The binder covered a face of its target, a response regulator from Rhodocytophaga aerolata, where a short, largely hydrophobic strand lies between two helices and their adjoining loops.

Target sequence: MKNVTTILIVDDDEASSYLIKDTLQELAITDKVKTVYNGKQALDYLEATLGTTQADESEQGTTLILLDLNMPVMNGFEFLDEFTANYESILNKVSICILTSSVSSKDISRAGRYSIAGFITKPLTVDNLLPILEKER

Starting nanobody (VHH): QVKLEESGGGLVQAGRSLRLSCAASEHTGDNYLLGWFRQAPGKERESVAVIIGANGYTSYADSVKGRFTISRDNAKKTLYLQMNSLKPEDTAVYYCAAFAFRVPNSESWGQGTQVTVSS

Predicted structure:
Amino acid sequence: MKNVTTILIVDDDEASSYLIKDTLQELAITDKVKTVYNGKQALDYLEATLGTTQADESEQGTTLILLDLNMPVMNGFEFLDEFTANYESILNKVSICILTSSVSSKDISRAGRYSIAGFITKPLTVDNLLPILEKER
Amino acid sequence: QVKLEESGGGLVQAGRSLRLSCAASEHTGDNYLLGWFRQAPGKERESVAVIIGANGYTSYADSVKGRFTISRDNAKKTLYLQMNSLKPEDTAVYYCAAFAFRVPNSESWGQGTQVTVSS
């Protein structure tokens, strides 16, 4: 069973991130919640925290990414492209759930082509996140 | 790949209702995102309504909120779209789609059913 040990919020909207953190506190699954504001910062964080080999990597839990699609610098799809193409060694340590306001058919279809754990239309709630967390076990 | 078949389209007067059905060849359980999409002549396909299989959470396009309802019947392996208070601008080919989570390139689409709303 894999446990979620870190949640990475990737969202440029501070109000949205605050509400997401509030929901995550209600679930109390981990104390390690990190916020970054675009896909580039997310890649930098993942490389810095998961790119290093440790003696007992089998005990490292899963990093769940809550990924917004619309962000400056590097948007969510640009992140997915870069991450899946160039970060293969850490793909198995990460699970990605899209969390966005966008509902366009183009975005939904494009998202379905990646190996994502879920797709949530904002707002995040305990009810819409909990089933995704249960599948990570 | 799940196979999807839409039915229930047709010609209907504005203000009336229509219910679309989408039969699936196999159970679309907790690991699916399911939805109804539509394409009007000369326009790109757009999302109408989405349901997440794991918890039944639904989301709607702004243009249909309060008028359309997505639902499913797992025993019948069928996804529904109840369309009330239809308007001429709802005229389109309607498609159902299924996307399996954790499987890349998992999308499945029906062949579409025409809905025409006359004024």

Residues are numbered sequentially along each chain, not by an antibody scheme. All structures and binding outcomes here were computed, and none was measured. Each trial changed the parent, meaning the best design up to that point.

Trial 1 made Ala54→Pro in CDR2, where alanine had no stable contact with the target. The change was predicted to be beneficial and was kept. Pro54 rested against target Pro131, probably adding a small nonpolar contact while stiffening the loop.

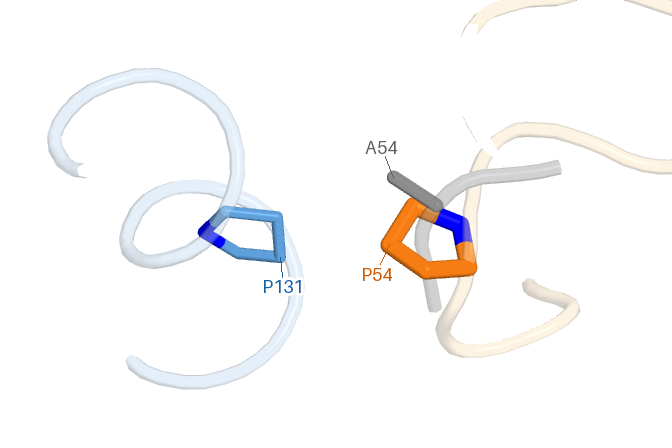
Ala54→Pro beside target Pro131, with the old side chain gray, the new one orange and the target blue. Only one of the repeated predictions is pictured each time, with dashes for its possible hydrogen bonds; the text counts only contacts that most of the models share.

Trial 2 tested Pro54→Ile/Phe101→Leu. Pro54 had touched target Pro131, and Phe101 in CDR3 had lain across target Ile116, Ala117, Gly118 and Phe119. The variant was a poorer predicted binder and was dropped. Ile54 still reached Pro131, but Leu101 met only Ile116, suggesting that leucine could not replace the broad ring.

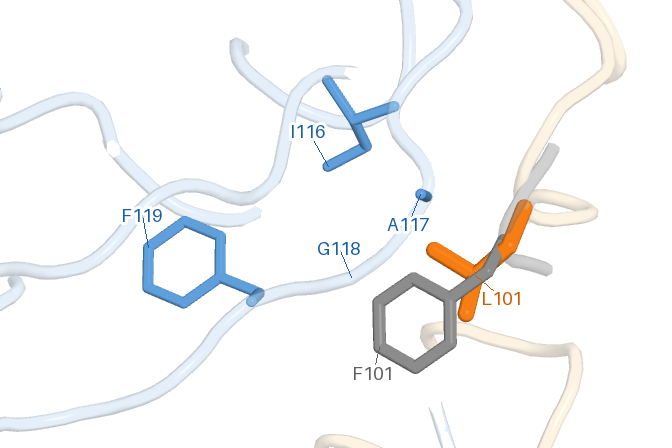
Phe101→Leu with target Ile116, Ala117, Gly118 and Phe119.

In trial 3, Asn31→Thr/Phe101→Trp replaced a CDR1 residue that grazed target Lys135 and the ring covering target Ile116 to Phe119. The pair was predicted to be strongly deleterious, and the parent stood. No reliable binding pose emerged. Tryptophan may have been too bulky, although its effect was not separated from that of Thr31.

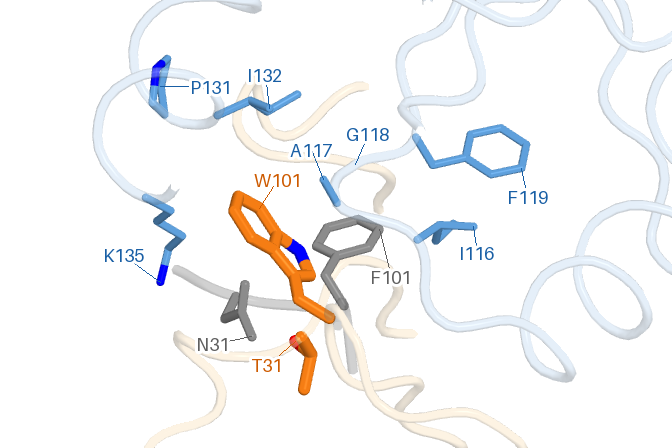
Asn31→Thr/Phe101→Trp with target Ile116 to Phe119, Pro131, Ile132 and Lys135.

Trial 4 introduced Leu33→Val/Tyr57→Leu. Leu33 in CDR1 had contacted target Ile108 and Phe119, while Tyr57 in CDR2 had leaned on target Thr121 and hydrogen-bonded to it. This gave a poorer predicted binder, which was set aside. Neither new residue held a lasting contact, plausibly because both were shorter and leucine lacked the tyrosine hydroxyl.

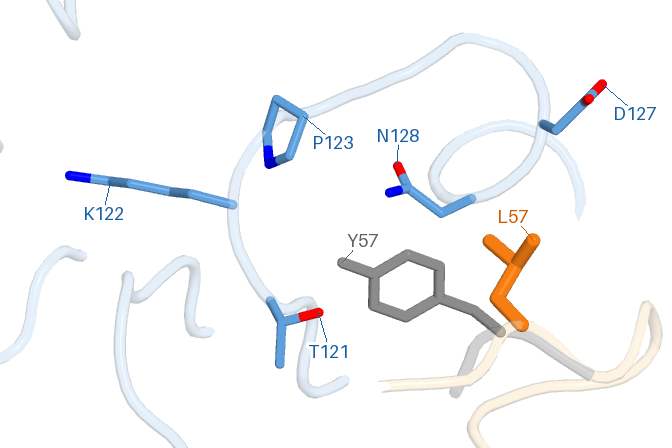
Tyr57→Leu near target Thr121, Asp127 and Asn128.

Trial 5 altered CDR3 with Arg102→Lys/Asn105→Asp. Arg102 had bonded through its backbone to target Ser115 and Ile116, touched Ala117 and Lys135, and hydrogen-bonded to the Ile132 backbone. Asn105 had shared a backbone hydrogen bond with target Gly112. The variant, a much poorer predicted binder, was discarded. It could not be placed confidently on the target, and either the lost guanidinium group or the added negative charge might have been responsible.

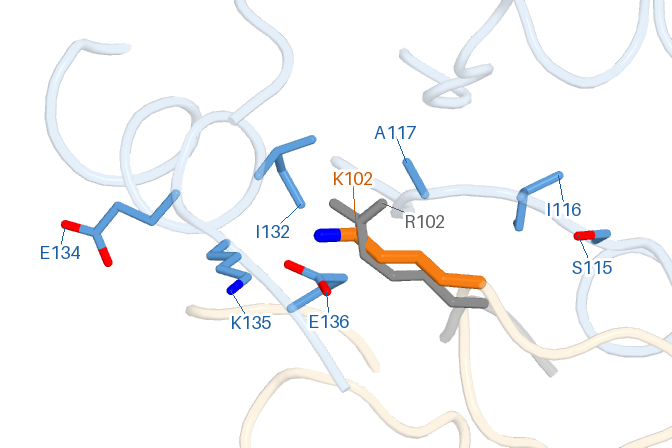
Arg102→Lys with target Ser115 to Ala117, Ile132 and Lys135.

Trial 6 combined Ile52→Glu/Phe99→Val. Ile52 in CDR2 had sat against target Phe119, and Phe99 in CDR3 against target Ile108 and Ser109. Together the changes were predicted to be beneficial, and both entered the parent. Glu52 contacted target Ile120 and Thr121, hydrogen-bonding to the latter's backbone and side chain, while Val99 met target Gly112. The carboxylate may have satisfied polar groups at the strand's edge, but neither change was tested alone.

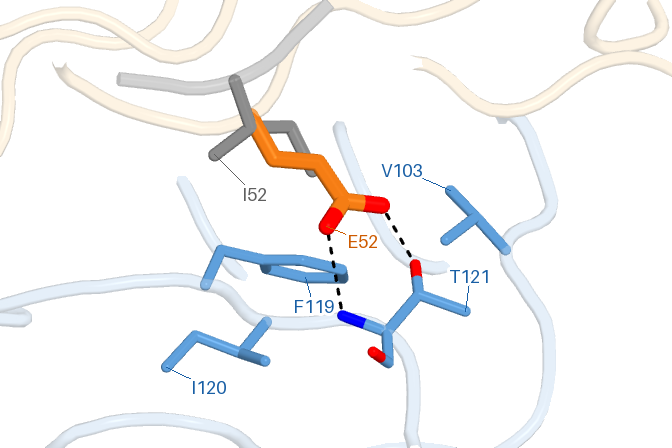
Ile52→Glu with target Val103, Phe119, Ile120 and Thr121.

Trial 7 placed two prolines in CDR2, Gly56→Pro/Ser59→Pro. Gly56 had made no persistent contact, and Ser59 had only brushed target Thr121. The result was a much better predicted binder and became the parent. Pro56 lay against target Asp127 and Asn128, Pro59 settled on target Thr121, and binder Asn55 shifted from target Pro131 to Asn128. The rings probably added contact surface while restraining the backbone in a suitable shape.

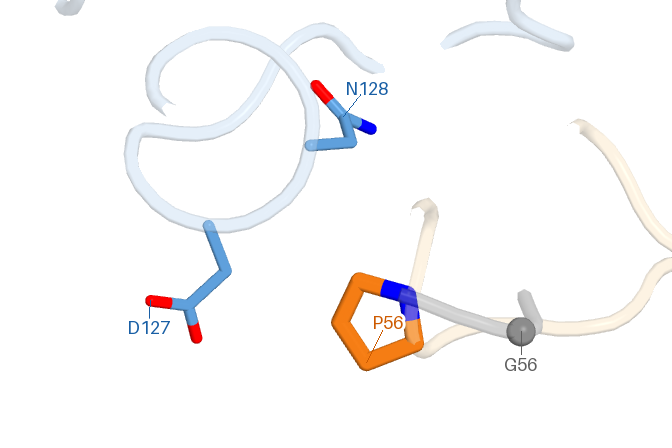
Gly56→Pro beside target Asp127 and Asn128.

Trial 8 made Arg102→Phe/Pro104→Val in CDR3. In this parent, Arg102 had backbone bonds to target Ser115 and Ile116, a contact with Ala117 and a salt bridge to Glu136. Pro104 had touched target Tyr114 and Ser115. Predicted to be beneficial, the pair was carried forward. Phe102 kept the Ile116 backbone bond and lay against target Ala117 and Lys135, while Val104 touched only Ser115. Binder Pro54 also gained contacts with target Ile132 and Lys135, so added nonpolar packing may have outweighed the lost salt bridge.

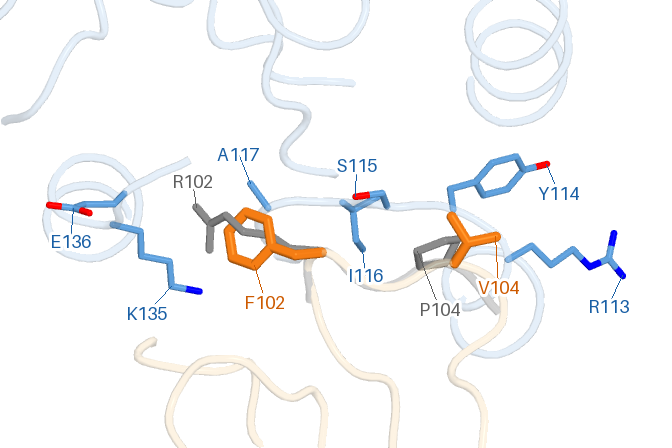
Arg102→Phe/Pro104→Val with target Arg113 to Ala117, Lys135 and Glu136.

In trial 9, Asn55→Gly removed a CDR2 side chain that had rested on target Asn128. The change was predicted to be strongly deleterious and was rejected. Gly55 made no stable contact, and its neighbours also lost interactions: Pro54 with target Ile132, Pro56 with target Asn128, and Tyr57 its hydrogen bond to target Asp127. Glycine's flexibility likely loosened the whole turn.

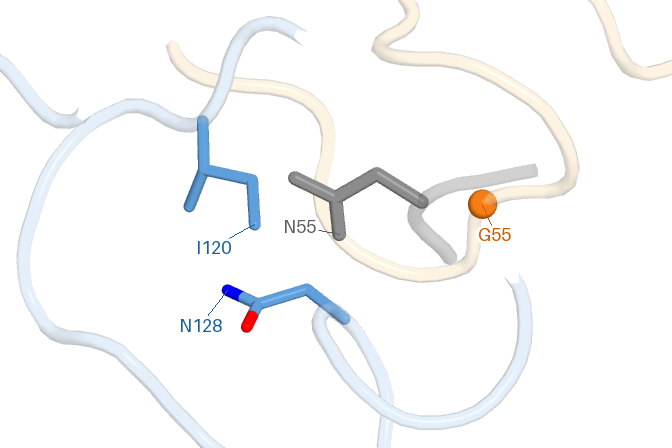
Asn55→Gly near target Ile120 and Asn128.

Trial 10 tested Pro59→Thr, where proline had contacted target Thr121. The variant was a far poorer predicted binder, so proline stayed. Thr59 touched both Val103 and Thr121 of the target, but binder Asp30 and Asn31 lost their hydrogen bonds to target Lys135, and Glu52 lost contact with target Phe119. Proline's value may therefore have lain in positioning the rest of the interface.

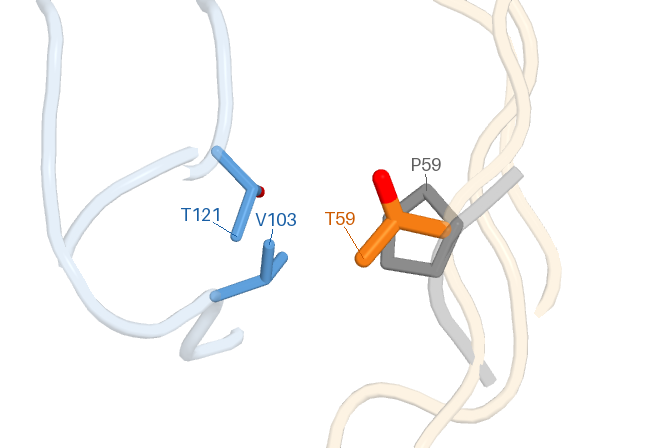
Pro59→Thr with target Val103 and Thr121.

Trial 11 paired Pro59→Ala/Phe102→Tyr. Pro59 had sat on target Thr121, while Phe102 had touched target Ala117 and Lys135 and bonded to the Ile116 backbone. The combination was predicted to be strongly deleterious and was not kept. Ala59 scarcely reached Thr121. Tyr102 exchanged Lys135 for target Arg137 and added a backbone bond to target Ser115. Given trial 10, losing the proline could have sufficed, leaving the effect of tyrosine uncertain.

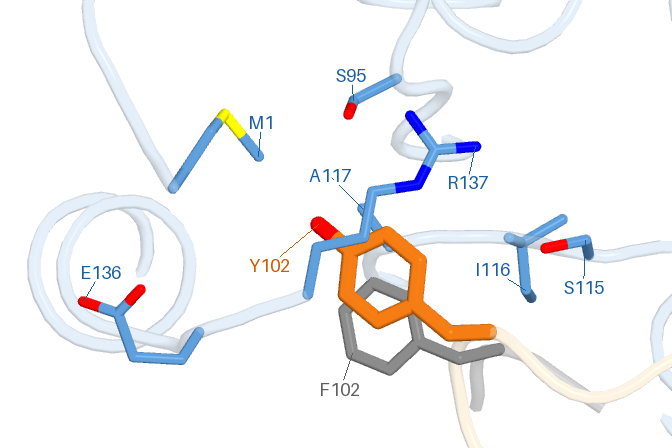
Phe102→Tyr with target Ser115 to Ala117, Glu136 and Arg137.

Trial 12 introduced Phe101→Thr/Glu107→Tyr in CDR3. Phe101 had covered target Ile116 to Phe119, and Glu107 had touched and hydrogen-bonded to target Ser109. A much poorer predicted binder resulted, and the parent was retained. The variant had no dependable pose. Threonine was probably too small to cover the strand, though tyrosine may also have disturbed the helix contact.

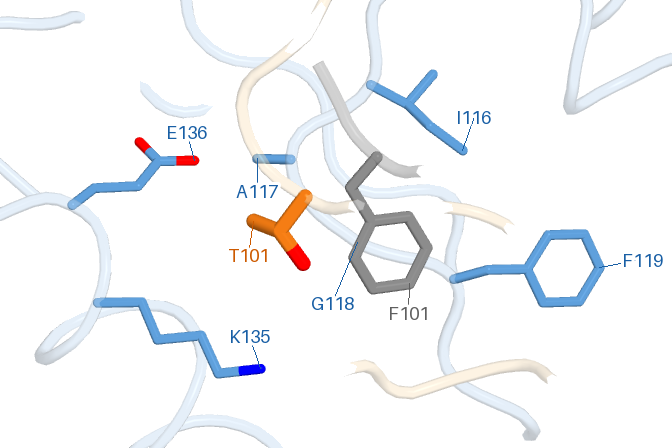
Phe101→Thr with target Ile116 to Phe119, Lys135 and Glu136.

In trial 13, Tyr57→Ser/Val104→Pro replaced a tyrosine that had packed against and hydrogen-bonded to target Asp127, and a valine beside target Ser115. The changes were predicted to be deleterious and were dropped. Pro104 touched target Tyr114 as well as Ser115, whereas Ser57 had no lasting contact. As in trial 4, a shorter residue at position 57 seemed unable to reach the target, although restoring Pro104 may also have carried a cost.

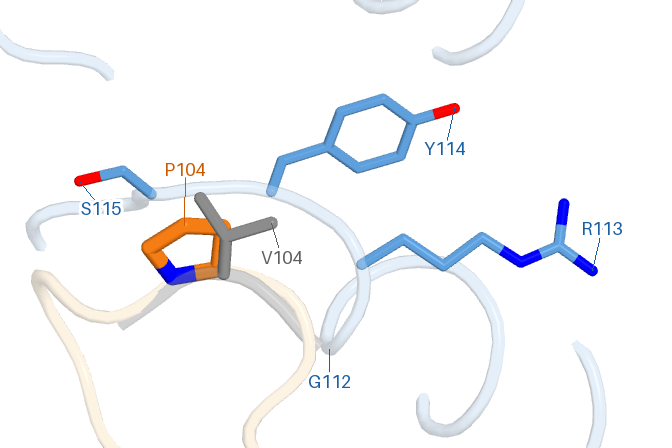
Val104→Pro beside target Gly112 to Ser115.

Trial 14 made Glu107→Asp, shortening the side chain that had hydrogen-bonded to target Ser109. This was predicted to be strongly deleterious, and glutamate remained. No trustworthy pose was available to show new contacts. Because the charge was unchanged, reach or local geometry was the likely cause.

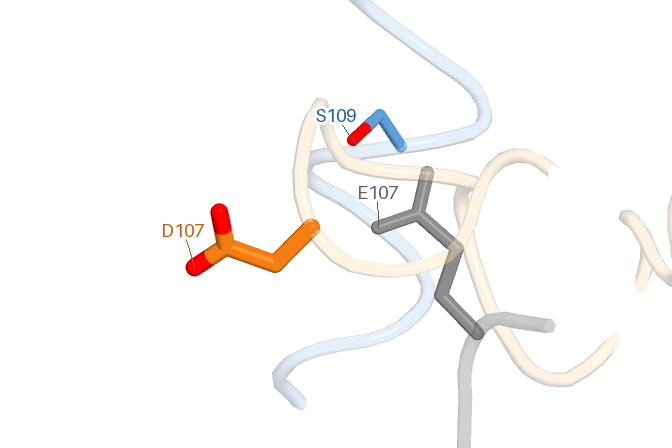
Glu107→Asp laid onto the parent's pose, beside target Ser109.

Trial 15 tested Phe101→Leu/Glu107→Gln, replacing the ring over target Ile116 to Phe119 and the partner of target Ser109. The variant was a poorer predicted binder and was not adopted. Leu101 covered Ile116 to Gly118 but missed Phe119, while Gln107 touched target Ser109 and Gly112 without the hydrogen bond. Either loss could have mattered. That a pose survived with glutamine but not aspartate supported a role for length at position 107.

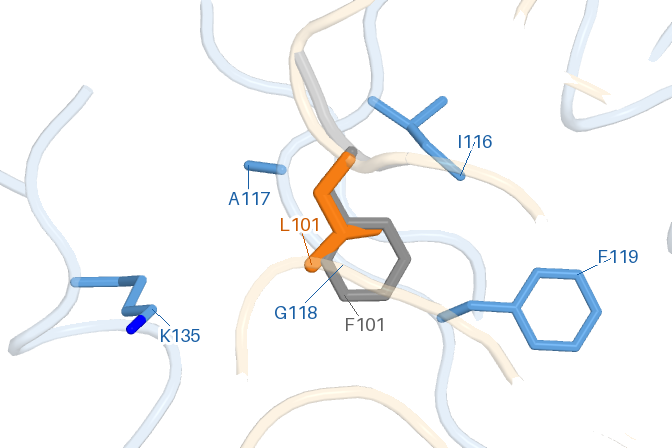
Phe101→Leu with target Ile116 to Phe119 and Lys135.

The best design came from trial 8 and was a much better predicted binder than the starting nanobody, with a confidently modelled interface. It carried Ile52→Glu/Ala54→Pro/Gly56→Pro/Ser59→Pro/Phe99→Val/Arg102→Phe/Pro104→Val.

Final sequence: QVKLEESGGGLVQAGRSLRLSCAASEHTGDNYLLGWFRQAPGKERESVAVIEGPNPYTPYADSVKGRFTISRDNAKKTLYLQMNSLKPEDTAVYYCAAVAFFVVNSESWGQGTQVTVSS

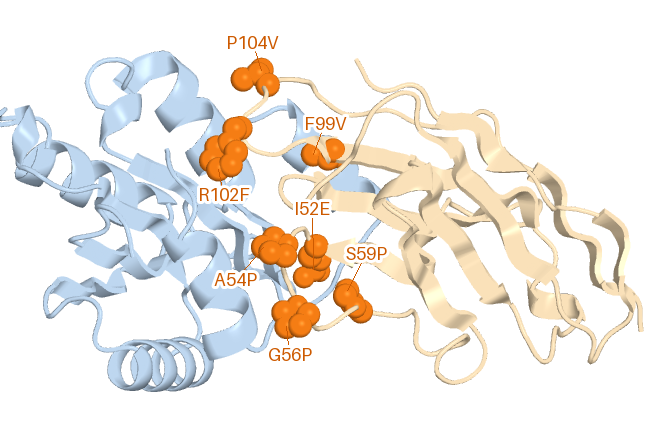
The final complex, with the target pale blue, the binder pale orange and side chains that differ from the start as orange spheres.

Overall, the predictions favored a binder that covered the target's strand with nonpolar side chains and secured its edges with hydrogen bonds. In CDR3, this meant Phe101 across target Ile116 to Phe119, backbone bonds to target Gly112 and Ile116, and a full-length glutamate at 107 reaching target Ser109. In CDR2, it meant prolines at 54, 56 and 59, with Asn55 against target Asn128. Support for Glu52 at target Thr121, Tyr57 at target Asp127 and the nonpolar binder residues Leu33, Val99, Phe102 and Val104 came only from paired changes, as did that for Pro56 and Phe101. The clearest changes to avoid were glycine at 55, threonine at 59 and aspartate at 107, and every variant that replaced Phe101 was also a poorer predicted binder.